Interviewer: The target is the bacterial UPF0234 protein CL658_03465.

Target sequence: MADKHSFDIISKINLQQLDDAINQALREISNRYDLKDSKTTLEFNNTDNILTLESENDYKLTAAKDIFNNHLIKRKISIKAFNFHDPEKATGSRIRQKATVQQGIPQEKSKEIVKFIKSLNTKTQAQITGDSLRVTGKKIDDLQTIIQELKNSSIDCAMSFENFK

Starting binder sequence: SVMSAIERVISLIKSGQYKEARKNADALLRATEEAIKRASGDERDALEGVRKLAQFMKSMTQNQLEIAEQVLRFYLADLEERASQ

Modelled complex:
Amino acid sequence: MADKHSFDIISKINLQQLDDAINQALREISNRYDLKDSKTTLEFNNTDNILTLESENDYKLTAAKDIFNNHLIKRKISIKAFNFHDPEKATGSRIRQKATVQQGIPQEKSKEIVKFIKSLNTKTQAQITGDSLRVTGKKIDDLQTIIQELKNSSIDCAMSFENFK
Amino acid sequence: SVMSAIERVISLIKSGQYKEARKNADALLRATEEAIKRASGDERDALEGVRKLAQFMKSMTQNQLEIAEQVLRFYLADLEERASQ
């Protein structure tokens, strides 16, 4: 008898919600006395999936990043999807920081997830399907256990769970 | 219907409306108990799973409700497949 239940593990950011988070973060930055004159910019380029944050100095860059992260959290966008690189010098003694935004699950992370699922010793099967994974099994309890354990894991990968069957 | 009640609870949890989700648990429980009276076999088993879950939702924490949402999505998919048969 074939497995009755499945779900997909994906990593996908809703671009409308990301735009909303960016706009609201910039609004909050423009209203804070200590940040309003910093000429802070926060831009996402969806062609290369690069988010660029630029501000007056290290302090204001860090504060702006914290504001942005809070707006992501409010929208349930995983901050794990934003892989910030080291700050770099920008024009006029300003500081810039770029983040690679994860779209899809990287193949290396997919293999790590499969290995983790196997270690749970449930009667399930995990299959890598391009930039996502499908987990199948006979018991809802086994699949729910996998989801909970993945959420509690130390795997550094933004994950969401969809296409429940 | 049970499926509509499940969808409403799922939507409320996903949008962070935990108090409203707990309130809707009573409607889900009642709809599920009525459906069980007419159900048999695997459909009845699925409905019993939903019933047990709905019974405890009023006392669940936010984290427990998030887990319950995932379990409800599995039951919803199962019930929808059976309704299309």

Designer: Every structure and outcome here is computed, so "better" and "worse" describe predictions rather than measured affinities.

Interviewer: Binder Q70 rests against target I147. Is Q70P predicted to weaken or strengthen the grip?

Designer: Strengthen it, so Q70P enters the parent sequence. Proline keeps I147 and adds target F164. Binder R73 gains a salt bridge to target E162, while binder F74 and D78 lose target I147 and H5, respectively. Proline often strains a helix, but its compact nonpolar ring may suit this hydrophobic patch.

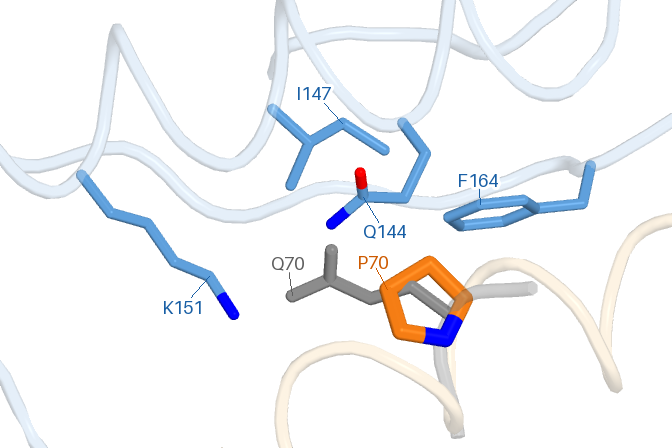
Q70P beside target I147 and F164, with the old side chain gray, the new one orange and target residues blue. These views use one predicted model apiece and draw its polar contacts as dashes; the discussion ignores those that don't recur across predictions.

Interviewer: Binder F74 lies against target H5, F7, I140, L143 and F164. Can F74L out-bind the parent sequence in the model?

Designer: Yes, by a wide margin, and it is carried forward. Leucine gives up H5 and F7, keeps the other three and reaches I147. Binder I67, A77 and D78 also pick up target K151, F164 and H5, respectively. The smaller, branched side chain probably lets the whole helix settle more snugly.

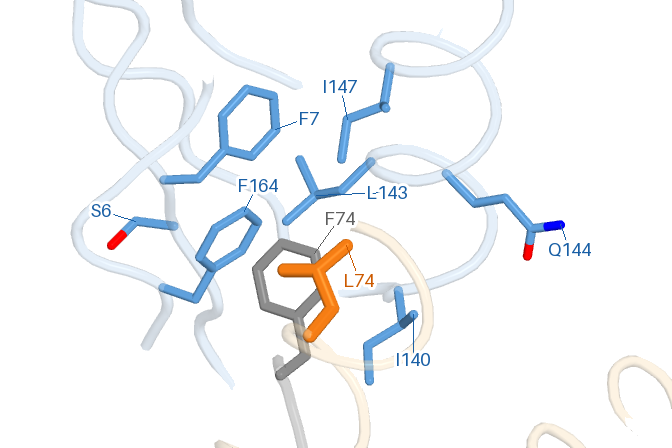
F74L among target F7, I140, L143, I147 and F164.

Interviewer: Binder I67 sits against target Q148 and K151. What is the expected effect of I67N?

Designer: Much weaker binding. Asparagine loses Q148 and only grazes target K151 and N152. Although these residues have polar tips, their carbon stems likely favor a nonpolar partner.

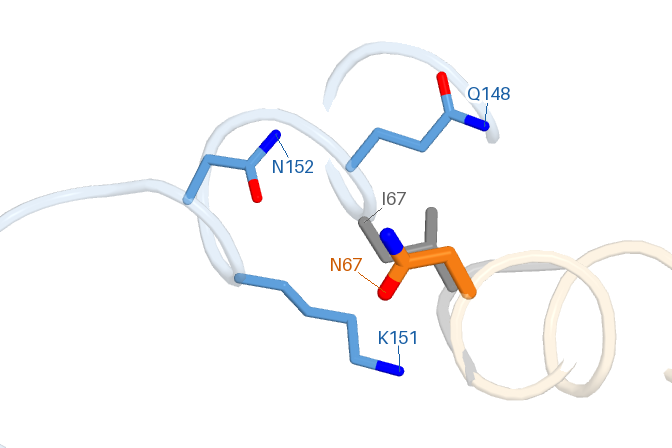
I67N near target Q148, K151 and N152.

Interviewer: Binder A77 touches target F164 and K165. Is A77V predicted to hold on as well as before?

Designer: Yes, about as well, so alanine stays. Valine meets the same two residues, suggesting room for extra bulk but no reward for it.

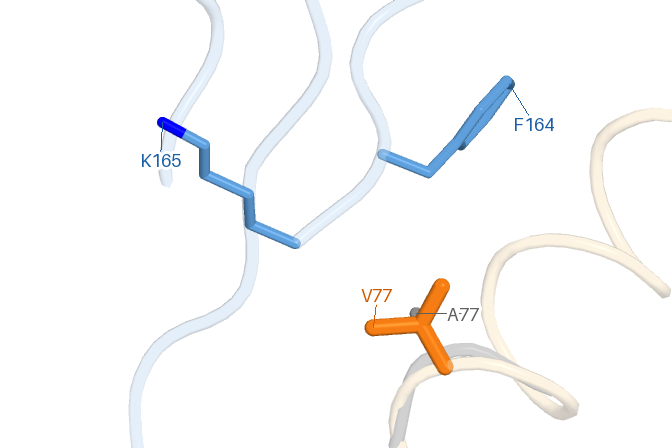
A77V beside target F164 and K165.

Interviewer: Binder R82 just brushes target D3. Should R82A count as a predicted gain in binding?

Designer: No, it is a large loss. Alanine makes no lasting contact, and binder A77 loses target F164. Binder D78 stops nestling against target H5 and I140, though it hydrogen-bonds to H5. Arginine may help position this end of the helix, but its faint contact hardly explains such a drop.

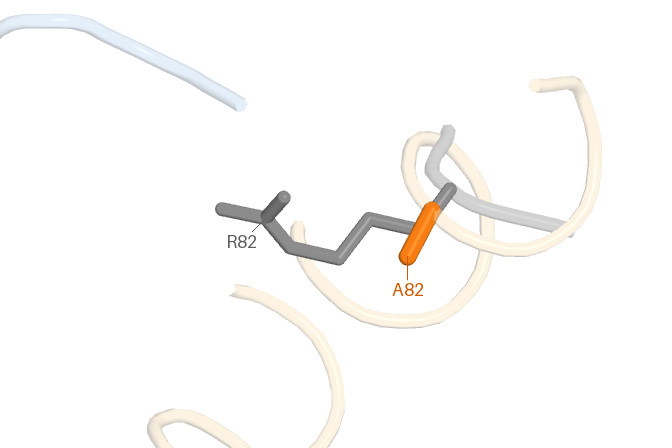
R82A, with the parent overlaid on the variant's pose and no target residue near enough to draw.

Interviewer: Binder E66 forms a salt bridge with target K76 and a backbone hydrogen bond with target K151. Does E66D loosen or tighten the modelled grip?

Designer: Neither, and the parent sequence stands. The shorter aspartate keeps the salt bridge and drops the hydrogen bond, which therefore seems dispensable.

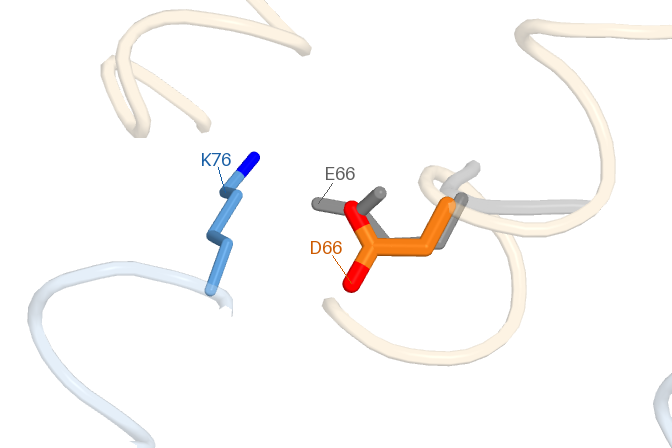
E66D beside target K76.

Interviewer: Binder K14 has a backbone hydrogen bond with target K76, P70 touches target I147, K151 and F164, and R73 also touches F164. Can K14D/P70E/R73I beat the parent sequence in the prediction?

Designer: No, it falls far short, with no reliable binding pose. Putting glutamate against a hydrophobic patch is a plausible cost, but the three mutations cannot be separated.

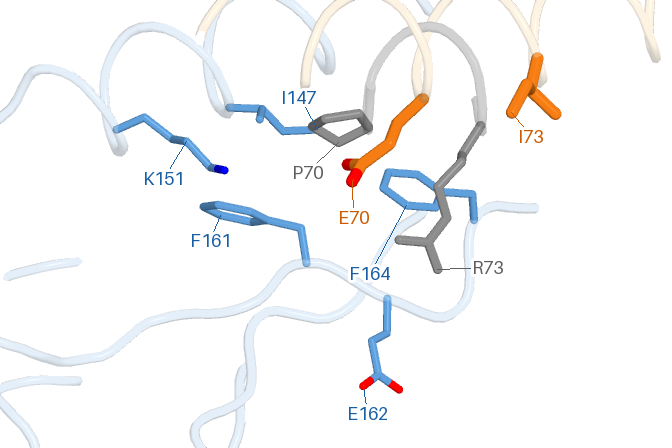
P70E and R73I near target I147, K151, F161 and F164.

Interviewer: Back to binder I67, against target Q148 and K151. What should we expect from I67Y?

Designer: Sharply diminished binding. Tyrosine touches target K151 and N152, even hydrogen-bonding to N152, but loses Q148. Asparagine lost it too, so isoleucine's shape and fit against Q148 seem to matter more than size or a new polar bond.

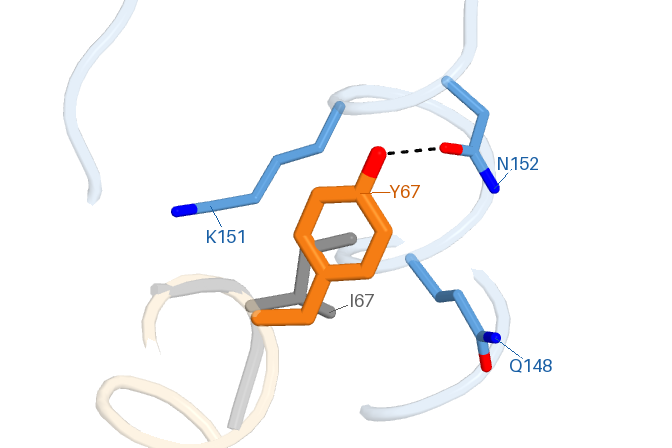
I67Y near target Q148, K151 and N152.

Interviewer: Binder R73 leans on target F164, L74 contacts target I140, L143, I147 and F164, and E81 has no regular partner. Does R73I/L74M/E81V hold on as well in the model?

Designer: No, far less well. Isoleucine keeps F164 and valine reaches target A2, but methionine misses I147. Binder I13 and K14 lose their backbone hydrogen bonds with target K76, and binder A77 loses F164. The binder may sit less squarely, though no single mutation can be blamed.

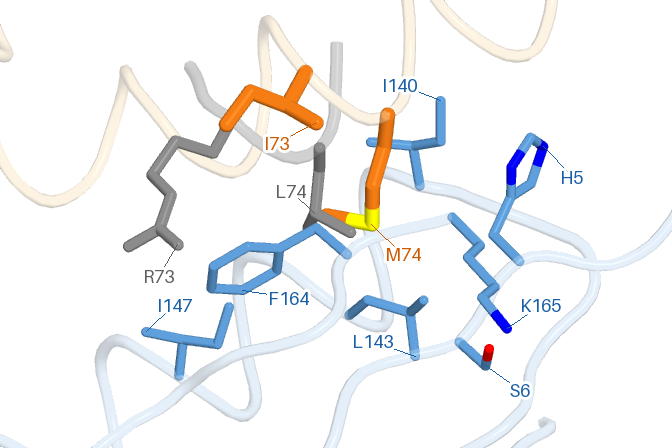
L74M and R73I near target I140, L143, I147 and F164.

Interviewer: Binder D42 lies close to target D3, another negative charge. Is D42R a computed gain in binding?

Designer: No, it is neutral and is not kept. Arginine touches D3 and turns the repulsion into a salt bridge. Perhaps water screens this peripheral pair so that it counts for little.

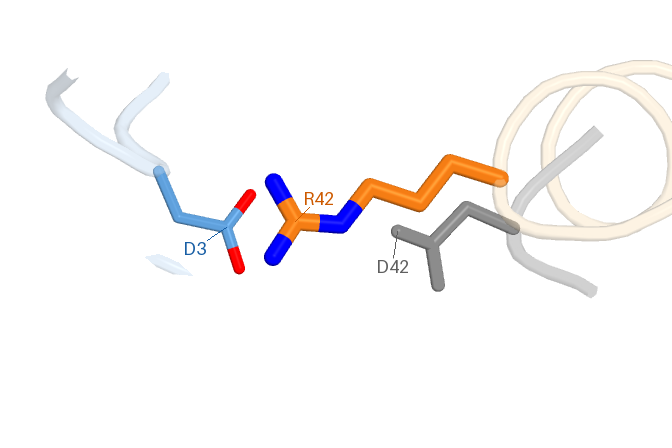
D42R beside target D3.

Interviewer: Binder I67 meets target Q148 and K151, V71 meets target Q144, and L74 occupies the hydrophobic patch. Is I67R/V71L/L74E predicted to weaken or strengthen the grip?

Designer: Weaken it greatly, leaving no trustworthy pose. Two nonpolar contact residues become charged, and burying them would likely be costly, although this variant isolates none of its mutations.

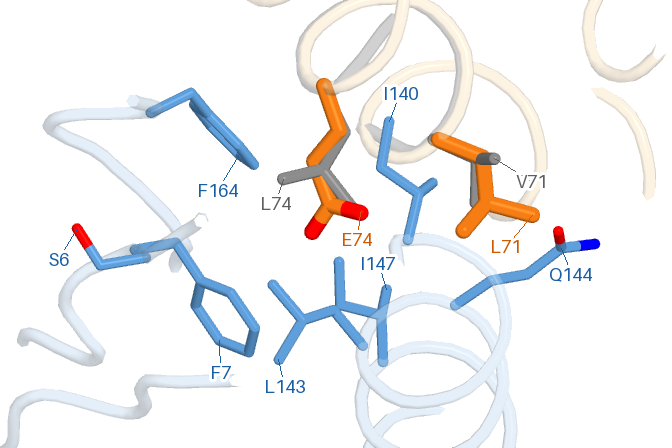
L74E and V71L overlaid on the parent's pose, near target I140, L143, Q144 and I147.

Interviewer: Binder E81 has no consistent contact with the target. Can E81N out-bind the parent sequence in the model?

Designer: No, it ties, so glutamate remains. Asparagine finds no steady partner either, and a new contact between binder P70 and target F161 makes no evident difference. Position 81 probably faces mostly solvent.

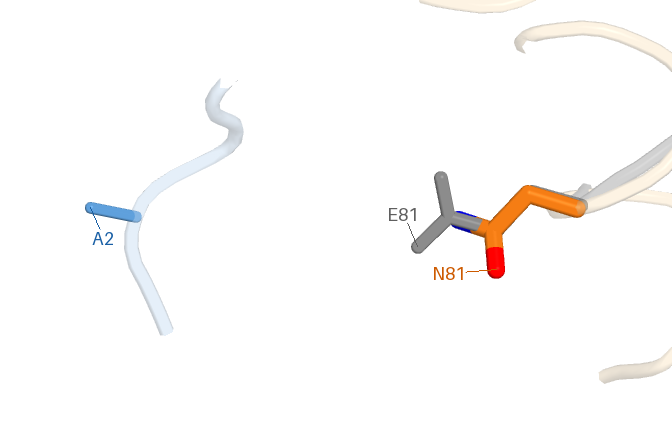
E81N near target A2.

Interviewer: Binder L74 sits in the hydrophobic patch, Y75 touches target I140, and A77 touches target F164 and K165. What is the expected effect of L74M/Y75N/A77M?

Designer: Binding is expected to drop steeply, and the binder adopts a different pose. M74 now lies against target P87, E88 and I95, N75 hydrogen-bonds to target D58, and M77 has no stable partner. Together, the mutations apparently spoil the fit to the original site.

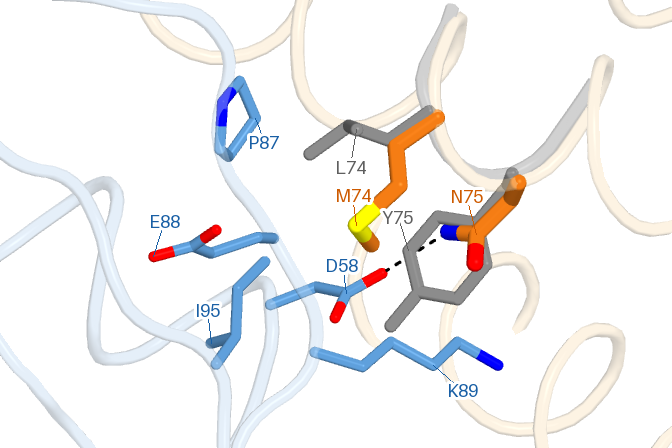
L74M and Y75N near target D58, P87, E88 and I95, with the parent overlaid on the variant's pose.

Interviewer: Binder E66 pairs with target K76, while L74 and Y75 both touch target I140. Is E66N/L74Y/Y75I predicted to hold on as well as before?

Designer: No, it does far worse, and no dependable pose emerges. It removes the charge behind the salt bridge, returns an aromatic ring to position 74 and shrinks position 75. Any of these could contribute.

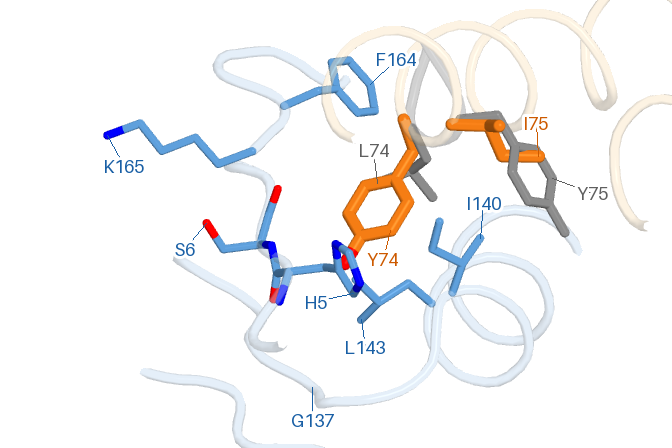
L74Y and Y75I overlaid on the parent's pose, near target H5, I140, L143 and F164.

Interviewer: Binder K14 makes that backbone hydrogen bond with target K76. Should K14R count as a predicted gain?

Designer: No, binding is neutral, and lysine stays. Arginine preserves the bond, as one might expect when the backbone makes it and the side chain keeps its charge.

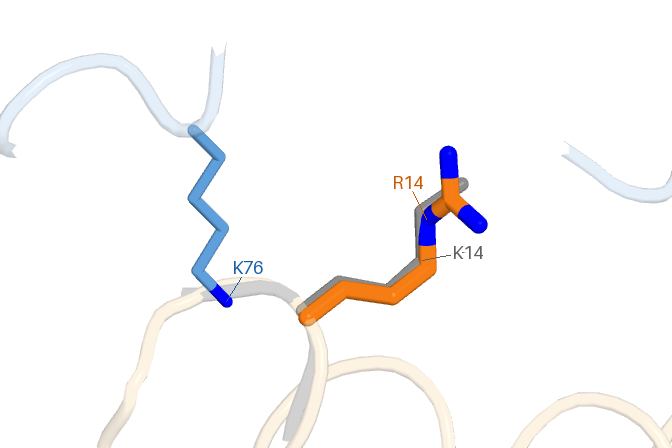
K14R beside target K76.

Interviewer: Binder E66 bonds with target K76 and K151, P70 touches target I147, K151 and F164, and V71 touches target Q144. Does E66F/P70R/V71I weaken or strengthen the computed grip?

Designer: It weakens it. Phenylalanine touches K76 without a salt bridge, arginine keeps only F164, and isoleucine keeps Q144. The pose shifts: binder K52 pairs with target D141, binder L53 reaches Q144, and binder I67 trades target Q148 for F161. Binder I13 and K14 lose their bonds with K76. The new contacts apparently fail to repay the lost ones.

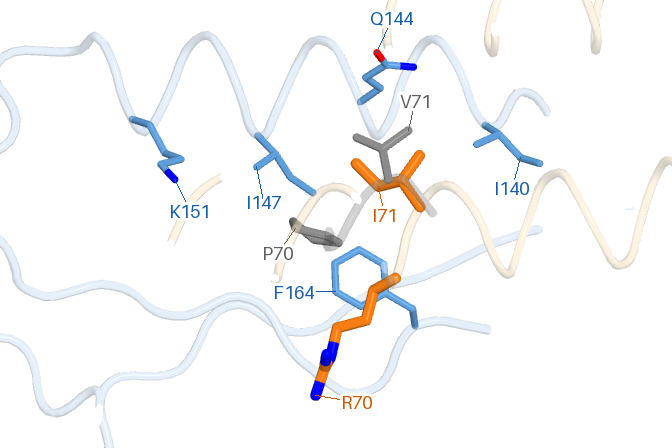
P70R and V71I near target Q144, I147, K151 and F164.

Interviewer: Binder D45 and N63 have no steady target partners, and R73 leans on target F164. Can D45E/N63F/R73Q out-bind the parent sequence in the model?

Designer: Yes, it can, and all three mutations are kept. F63 lies against target K151 and N152, Q73 keeps F164, and E45 remains unengaged. Binder P70 gains target F161, while binder D78 loses target I140. The phenylalanine plausibly extends the interface, but its contribution is not isolated.

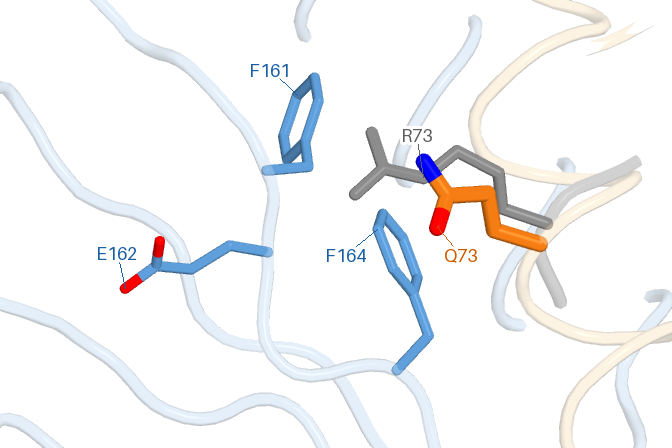
R73Q near target F161, E162 and F164.

Interviewer: Which design is best overall?

Designer: That one, carrying D45E/N63F/Q70P/R73Q/F74L. It is predicted to bind far better than the start, with a confidently modelled interface.

Final binder sequence: SVMSAIERVISLIKSGQYKEARKNADALLRATEEAIKRASGDEREALEGVRKLAQFMKSMTQFQLEIAEPVLQLYLADLEERASQ

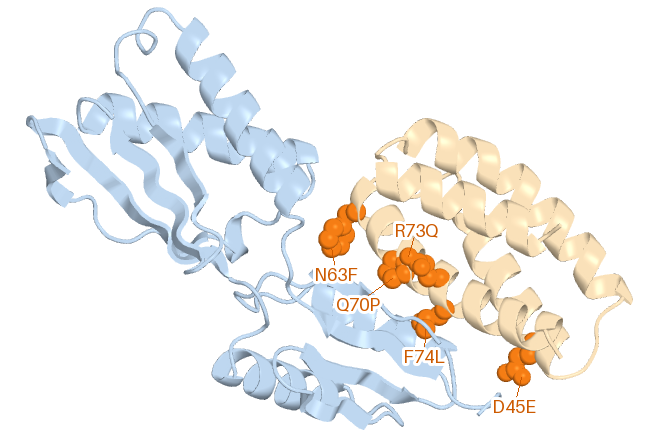
The final complex, with the target pale blue, the binder pale orange and side chains that differ from the start as orange spheres.

Interviewer: What does this target want from a binder?

Designer: The predictions favor a closely fitted nonpolar face on the binder's fourth helix. They prefer leucine to phenylalanine at 74, against target I140, L143 and F164, and proline to glutamine at 70, against target I147, F161 and F164. At 67, facing target Q148 and K151, isoleucine does much better than asparagine or tyrosine. Binder V71 and Y75 flank this core, and F63 may usefully extend it.

At the edge, the favored designs hold target K76 through an acidic side chain at binder 66 and hydrogen bonds from binder I13, K14 and Y18. They also keep binder R82, for reasons that remain unclear. Binder positions 14, 42, 77 and 81 tolerate some substitution without benefit. The predictions argue against combinations that put charges at 67, 70 or 74, and against trading close packing for an extra polar bond.